The target is a thioesterase from Alphaproteobacteria: MGPREAYRYWTAIPTRFSDNDMLGHINNVVYFRFFETVVVQFLIEQASLNWQTDPIVPFAIDIRCRFCRPLAYPAAVDAGLVIGTLGTSSVRYDIALHAAGDQAAAAVGHFVHVYVDRQTERPVPIPAPIRAVYERFLAP

Our starting design is a minibinder of 73 residues: MYFEAIISFRDDNDDDDDDDDAFRRALITYRRNPDDGEQELRIRFLGPFPFAFSLFELLDRLQEEIQAFAAAN

A model of the two together, with the target as the first chain:
Amino acid sequence: MGPREAYRYWTAIPTRFSDNDMLGHINNVVYFRFFETVVVQFLIEQASLNWQTDPIVPFAIDIRCRFCRPLAYPAAVDAGLVIGTLGTSSVRYDIALHAAGDQAAAAVGHFVHVYVDRQTERPVPIPAPIRAVYERFLAP
Amino acid sequence: MYFEAIISFRDDNDDDDDDDDAFRRALITYRRNPDDGEQELRIRFLGPFPFAFSLFELLDRLQEEIQAFAAAN
């Protein structure tokens, strides 16, 4: 995973000067914010998820990032995702980060959500409309 | 493995939860492959109800823990 062709949803995320550490590179922890950004933006745009009012919401349970190349302000980050695993209550997004214009990935990893009832916080099946969205973005 | 820590944090959405069961926990691991220098950072939530509504606050806390570890070593 990593090449742009492996991913089915893309967004550009601007970087901020404050994301750079004293060595001029984006701090490793900030990469996780990029992962969350592309996942949340995907859900809002493609699945119409409303975090404030929906009775069934996704909780993050596992986030993993492998660092290949440094990222740095002021280049924007192209964040791509694809659905790698789709379970009954869970979904794994496979994610790549590229500096804008760069064909080689700066980072690759995954982000895992489990859907829960907002009130009980117990796992429940992914709502059918959201599952249908995930199925359109599955990896081959 | 190069670094491992458990972070505990309160749910800001709840009543006062002085009970241990009210705290949420995450296991953070950092690895650096000595052969090629490849680095990996992972967060695994250690409870049945992952902390979704304050992930940005968790990420800020995670930065603090990583920086503290680097300063100590």

The site is an exposed strand edge of the target, running from Ile61 to Phe67, and a neighbouring helix bearing Val29, Phe32 and Arg33. The binder pairs its third strand with that edge through backbone hydrogen bonds, follows it with a loop near target Phe59, and lays its own helix against the target's.

All the structures and outcomes here are computed by a prediction model, with nothing measured at the bench. Each design is made from the best so far, the incumbent, and judged against it.

We begin with Pro50Glu. Were the binder to take on this change, the predicted result would be a loss of binding. The loop's proline rests against target Phe59, whereas the glutamate only grazes target Glu121. Trading a rigid, nonpolar ring for a flexible acid probably costs both packing and loop shape, so we keep the starting design.

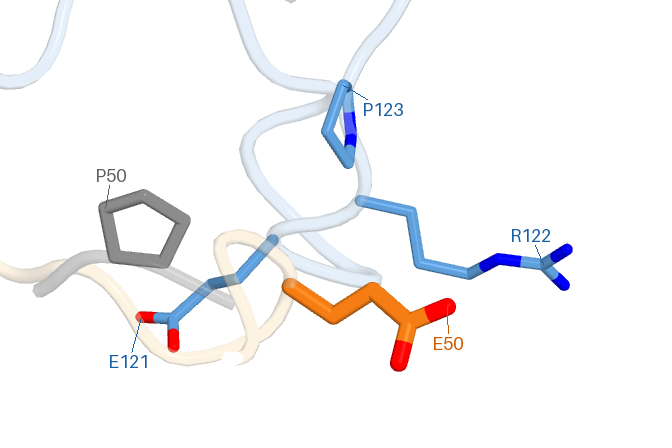
Pro50Glu near target Glu121, Arg122 and Pro123, with the old binder overlaid on the new pose; the old side chain is gray, the new orange and the target's residues blue. The close-ups each come from a single predicted structure, whose polar contacts are dashed; the text follows the consensus of the predictions, so the two can differ.

For the mutant Ile43Pro/Asp60His, predicted binding is greatly diminished, and the model cannot place the binder reliably. Ile43, in the pairing strand, lies against target Phe32 and makes a backbone hydrogen bond with target Ile63, while Asp60, in the helix, has no lasting contact. Proline lacks an amide hydrogen and disrupts strands, making it the likelier cause, though the changes are not separated.

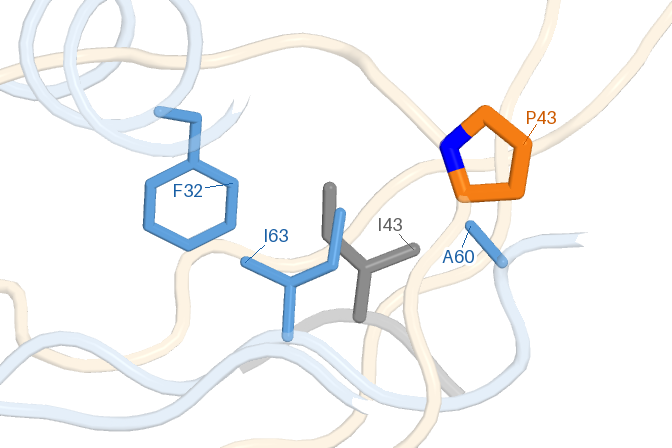
Ile43Pro, laid onto the earlier design's pose, with target Phe32, Ala60 and Ile63.

Leu41Ile/Phe49Ile leaves the binder's modelled hold on the target tighter. Strand position 41 keeps its packing against target Phe32 and Phe67 and its backbone bond to Cys65. In the loop, Phe49 merely brushes target Phe59, but Ile49 forms a backbone hydrogen bond with target Ala60. Isoleucine favors extended backbones, which may help at either position. We cannot divide the credit, and both changes pass into the new incumbent.

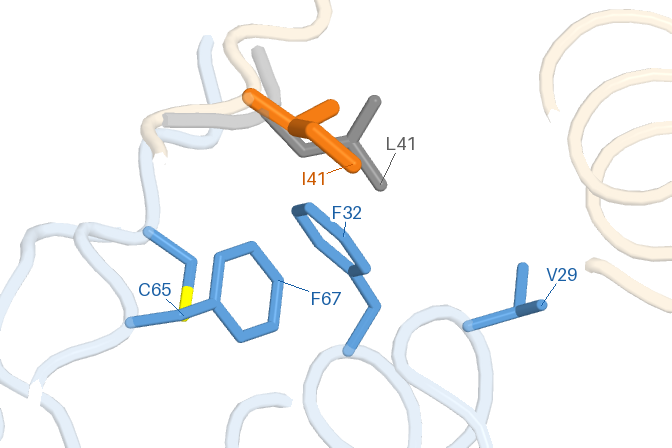
Leu41Ile with target Val29, Phe32, Cys65 and Phe67.

After Arg44Lys, predicted binding is on par with the incumbent's. The strand's arginine lies against target Asp62, while lysine keeps the charge but only skims Ile61 and Asp62. That packing seems to contribute little, and the incumbent stays.

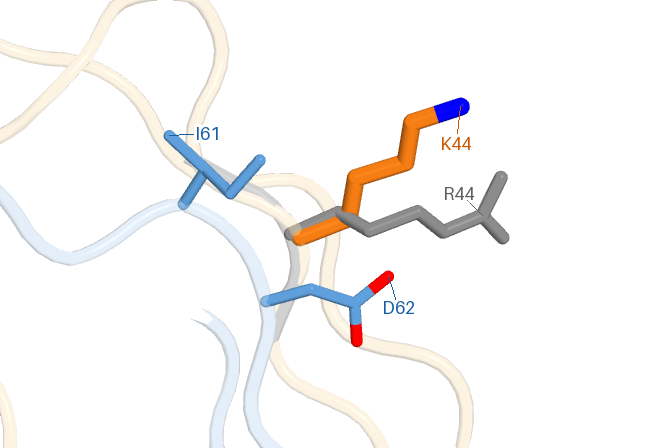
Arg44Lys beside target Ile61 and Asp62.

Glu38Arg appears neutral in the prediction. At this end of the strand, the glutamate forms a salt bridge with target Arg66. Arginine puts a like charge there instead and leans on target Cys68. The new packing may offset the repulsion, or the bridge may be worth little. We do not carry the change forward.

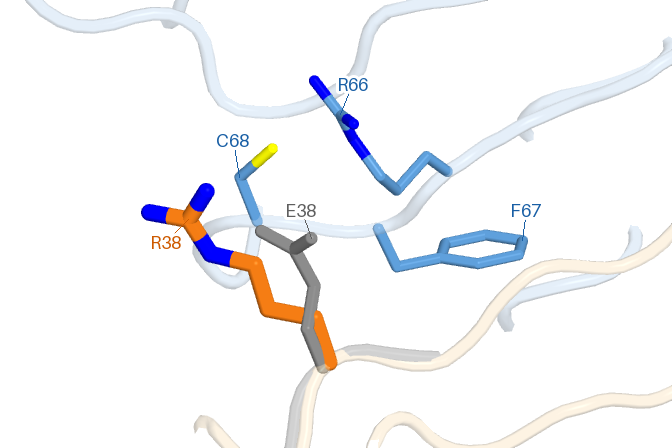
Glu38Arg with target Arg66, Phe67 and Cys68.

Were the binder to take on Arg44Ile/Leu62Val, we would expect essentially the same binding. Like lysine, Ile44 makes only glancing contact with target Ile61 and Asp62. In the helix, Leu62 reaches target Val29 and Phe32, and the shorter valine reaches just Val29. Both positions seem to have some slack, and the incumbent stands.

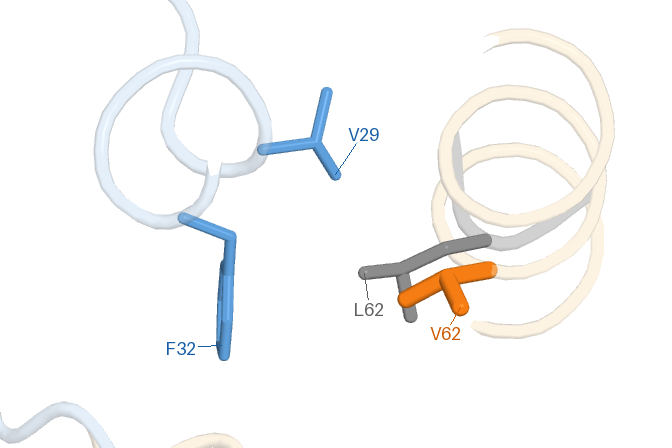
Leu62Val facing target Val29 and Phe32.

In the mutant Glu40Thr, predicted binding is preserved. The strand loses its salt bridge to target Arg64, but threonine still nestles against Arg64 and Arg66. Threonine suits strands, and exposed charge pairs compete with water, which may explain the even trade. We stay with Glu40.

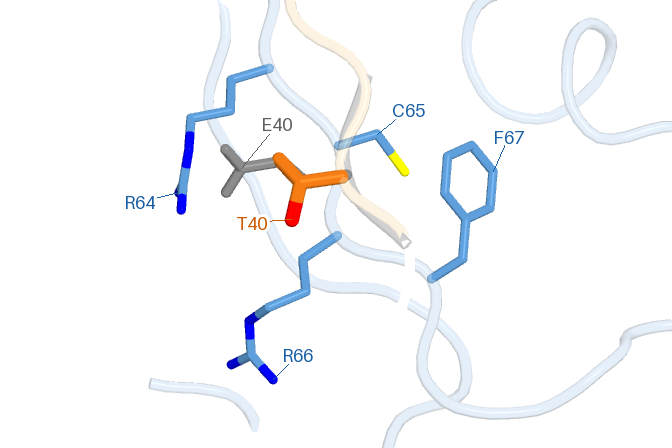
Glu40Thr across from target Arg64, Cys65, Arg66 and Phe67.

Ile41Tyr leaves the modelled hold looser than the incumbent's. Tyrosine has the same partners as isoleucine, target Phe32, Phe67 and the Cys65 backbone, so these contacts do not explain the loss. Elsewhere, binder Ala52 comes away from target Trp51. Perhaps the bulky ring and its hydroxyl fit poorly where leucine and isoleucine both sit well. Ile41 remains.

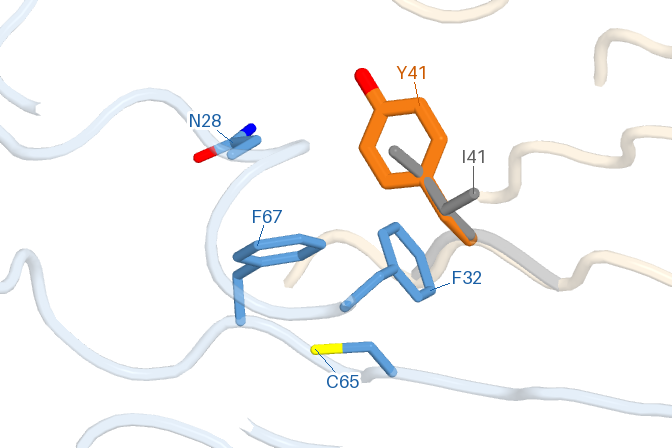
Ile41Tyr among target Asn28, Phe32, Cys65 and Phe67.

Predicted binding after Ala52Gly is far better than the incumbent's. In the loop, alanine touches target Trp51, and glycine has no lasting contact at all. Meanwhile binder Gln63 gains packing against target Asn27, and binder Arg44 leaves target Asp62. These shifts hardly account for so large a gain, but glycine's backbone freedom may let the loop and helix settle more comfortably. This becomes the incumbent.

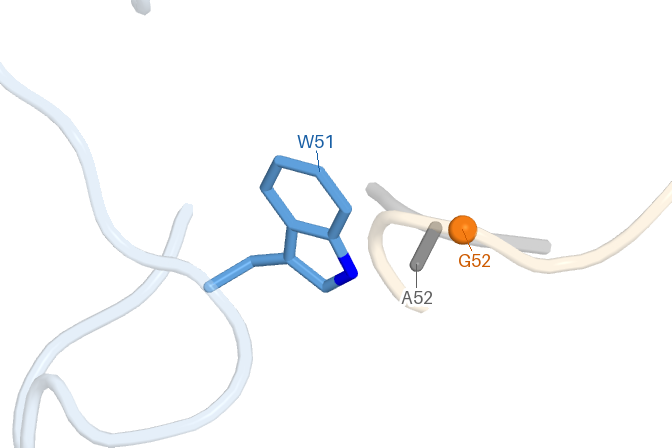
Ala52Gly next to target Trp51.

Phe51Trp/Leu59Pro appears, in the model, to compromise binding severely. The loop's Phe51 sits among target Val40, Leu49, Trp51 and Pro58, with a backbone bond to Pro58; tryptophan just grazes target Trp51 and Phe59. The helix's Leu59 covers target Val29, Phe32 and Arg33, and proline retains only Val29. Binder residues 48 to 50 lose contacts too. An oversized ring, a disrupted helix or both could be responsible, and we discard the pair.

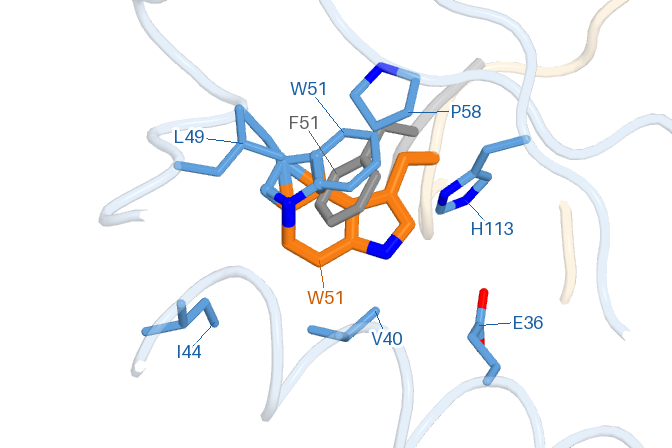
Phe51Trp with target Val40, Leu49, Trp51, Pro58 and their neighbours.

Were the binder to take on Phe45Leu, the predicted result would be a large loss of binding. Near the end of the pairing strand, phenylalanine spans target Ala60, Ile61 and Ile63. Leucine keeps only Ile61, backbone bond included. Binder Leu55 picks up contacts with target Glu36 and Ile63, but residues 48 to 50 again lose their grip. The broad ring probably both covers this patch and braces the loop, so Phe45 stays.

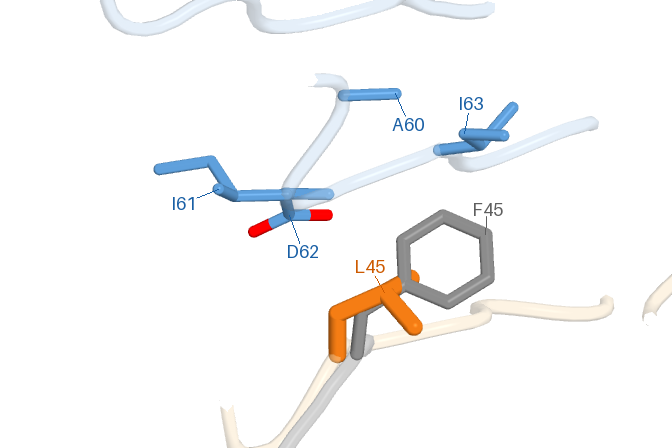
Phe45Leu along target Ala60, Ile61, Asp62 and Ile63.

The mutant Glu40Thr returns, now with Gly52 in place, and predicted binding is preserved. Threonine gives up the salt bridge to target Arg64 and, this time, the packing against Arg66, while still touching Arg64. The bridge thus looks dispensable in both backgrounds. The incumbent is unchanged.

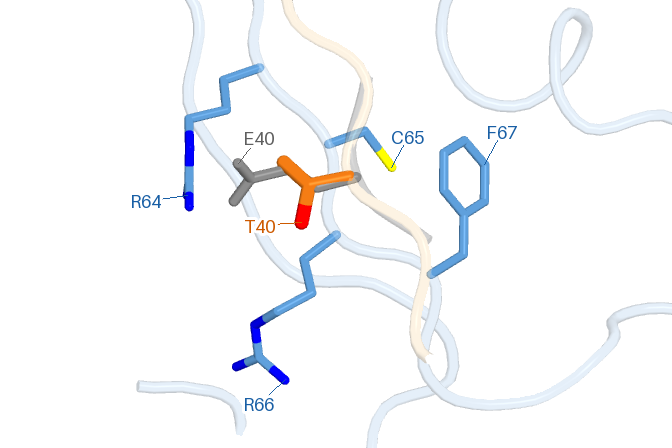
Glu40Thr facing target Arg64, Cys65, Arg66 and Phe67.

Glu38Leu/Gln63Gly leaves the modelled hold far looser. Leu38 exchanges the salt bridge with target Arg66 for packing on Cys68. In the helix, Gln63 hydrogen-bonds to target Asn27 and lies against Asn27 and Val29, whereas glycine scarcely reaches Val29. Since position 38 tolerated arginine earlier, suspicion falls on glycine, which removes a side chain and tends to destabilize helices. That change is not isolated, however, and we keep neither.

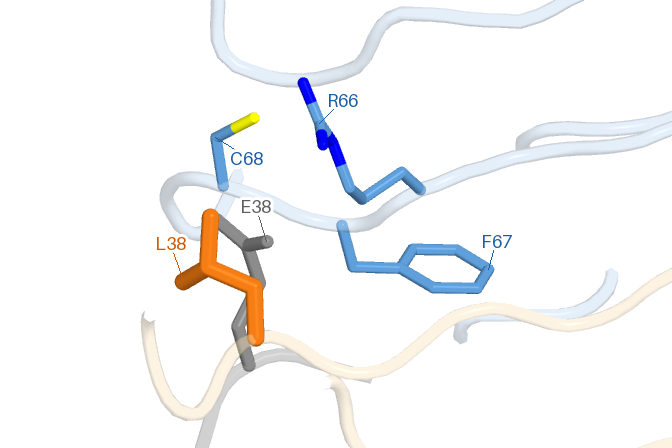
Glu38Leu with target Arg66, Phe67 and Cys68.

After Phe56Asp, predicted binding is better than the incumbent's. This helix phenylalanine touches target Glu36 in the starting design, but by now has no steady partner. Aspartate forms a salt bridge with target Arg33. An idle hydrophobic group gives way to a complementary charge, which plausibly explains the gain, and Asp56 joins the incumbent.

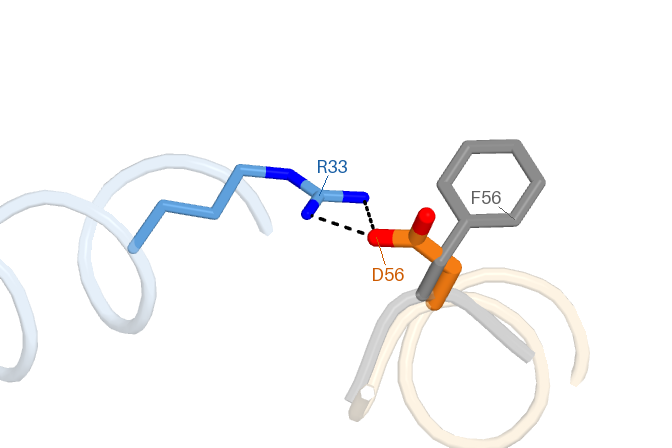
Phe56Asp opposite target Arg33.

Glu38Ile/Arg42Thr appears neutral in the prediction. Ile38 packs against target Arg66 in place of the salt bridge. Further along the strand, Arg42 pairs with target Asp62 but also sits near the positive Arg64; threonine loses the bridge and hydrogen-bonds to Arg64. Lost attraction and relieved repulsion may roughly cancel. We retain the incumbent.

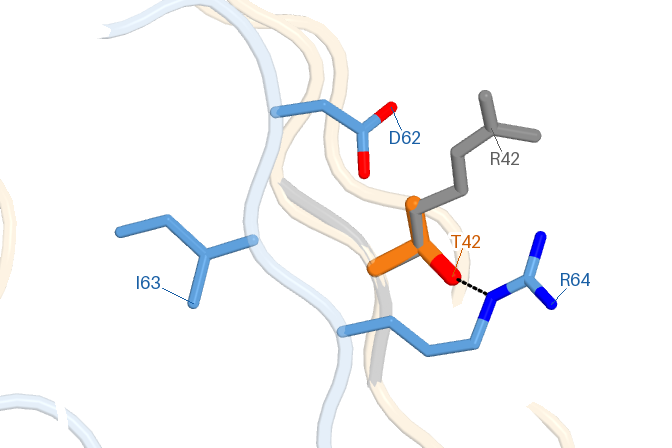
Arg42Thr with target Asp62, Ile63 and Arg64.

Were the binder to take on Ile43Arg/Pro48Phe, the predicted loss of binding would be severe, with no dependable placement on the target. Arginine puts a charge where Ile43 meets target Phe32, and phenylalanine replaces a loop proline that rests on target Phe59 and Ile61. Either could do the damage, although both designs that replace Ile43 fare this way. The pair is set aside.

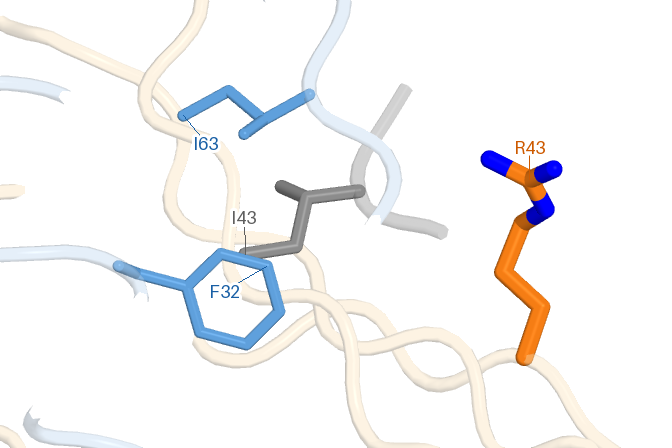
Ile43Arg, laid onto the earlier design's pose, with target Phe32 and Ile63.

The mutant Ile41Tyr comes back, now alongside Gly52 and Asp56, and predicted binding is sharply diminished. Tyrosine again keeps target Phe32, Phe67 and the Cys65 backbone bond. Binder Phe51 and Leu55 gain contacts, while binder Gln63 slips off target Asn27. The contacts give no clear explanation, but losses in both backgrounds suggest that the ring is too bulky here. We keep isoleucine.

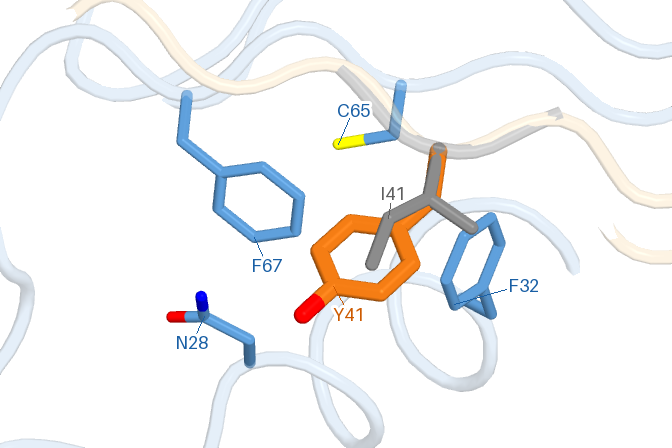
Ile41Tyr surrounded by target Asn28, Phe32, Cys65 and Phe67.

The best design overall therefore carries Leu41Ile/Phe49Ile/Ala52Gly/Phe56Asp. It is predicted to bind far better than the starting design, through a confidently modelled interface.

Its sequence is: MYFEAIISFRDDNDDDDDDDDAFRRALITYRRNPDDGEQEIRIRFLGPIPFGFSLDELLDRLQEEIQAFAAAN

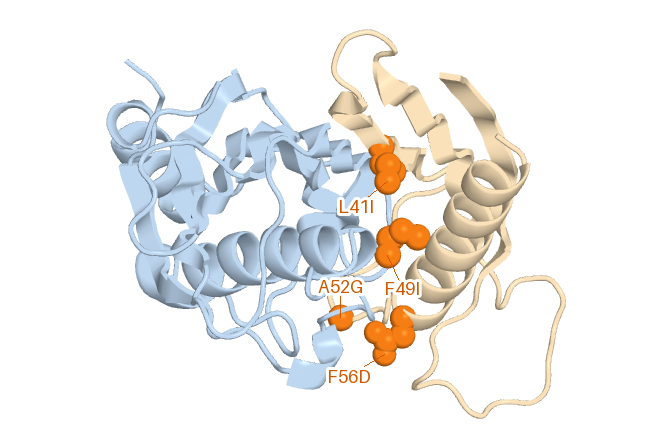
The whole final complex, with the target pale blue, the binder pale orange and the side chains that differ from the start as orange spheres.

So what does this target want? The predictions favor a binder strand whose residues 39, 41, 43 and 45 pair with the backbone of target Phe67, Cys65, Ile63 and Ile61. They favor aliphatic side chains at binder positions 41 and 43 against target Phe32, and phenylalanine at 45. In the binder's loop, they favor proline at 50 against target Phe59 and glycine at 52, with Pro48, Ile49 and Phe51 supported only by paired changes. In its helix, they favor an acid at 56 facing target Arg33 and, again on paired evidence, Leu59 and Gln63 over target Val29 and Asn27.

Binder positions 38, 40, 42 and 44 look permissive, with their charge pairings largely optional, and 62 accepts a smaller hydrophobic residue. The predictions argue against tyrosine at 41, leucine at 45 and glutamate at 50. More tentatively, they argue against proline or charge at 43, larger rings at 48 and 51, and proline or glycine where the binder's helix meets the target.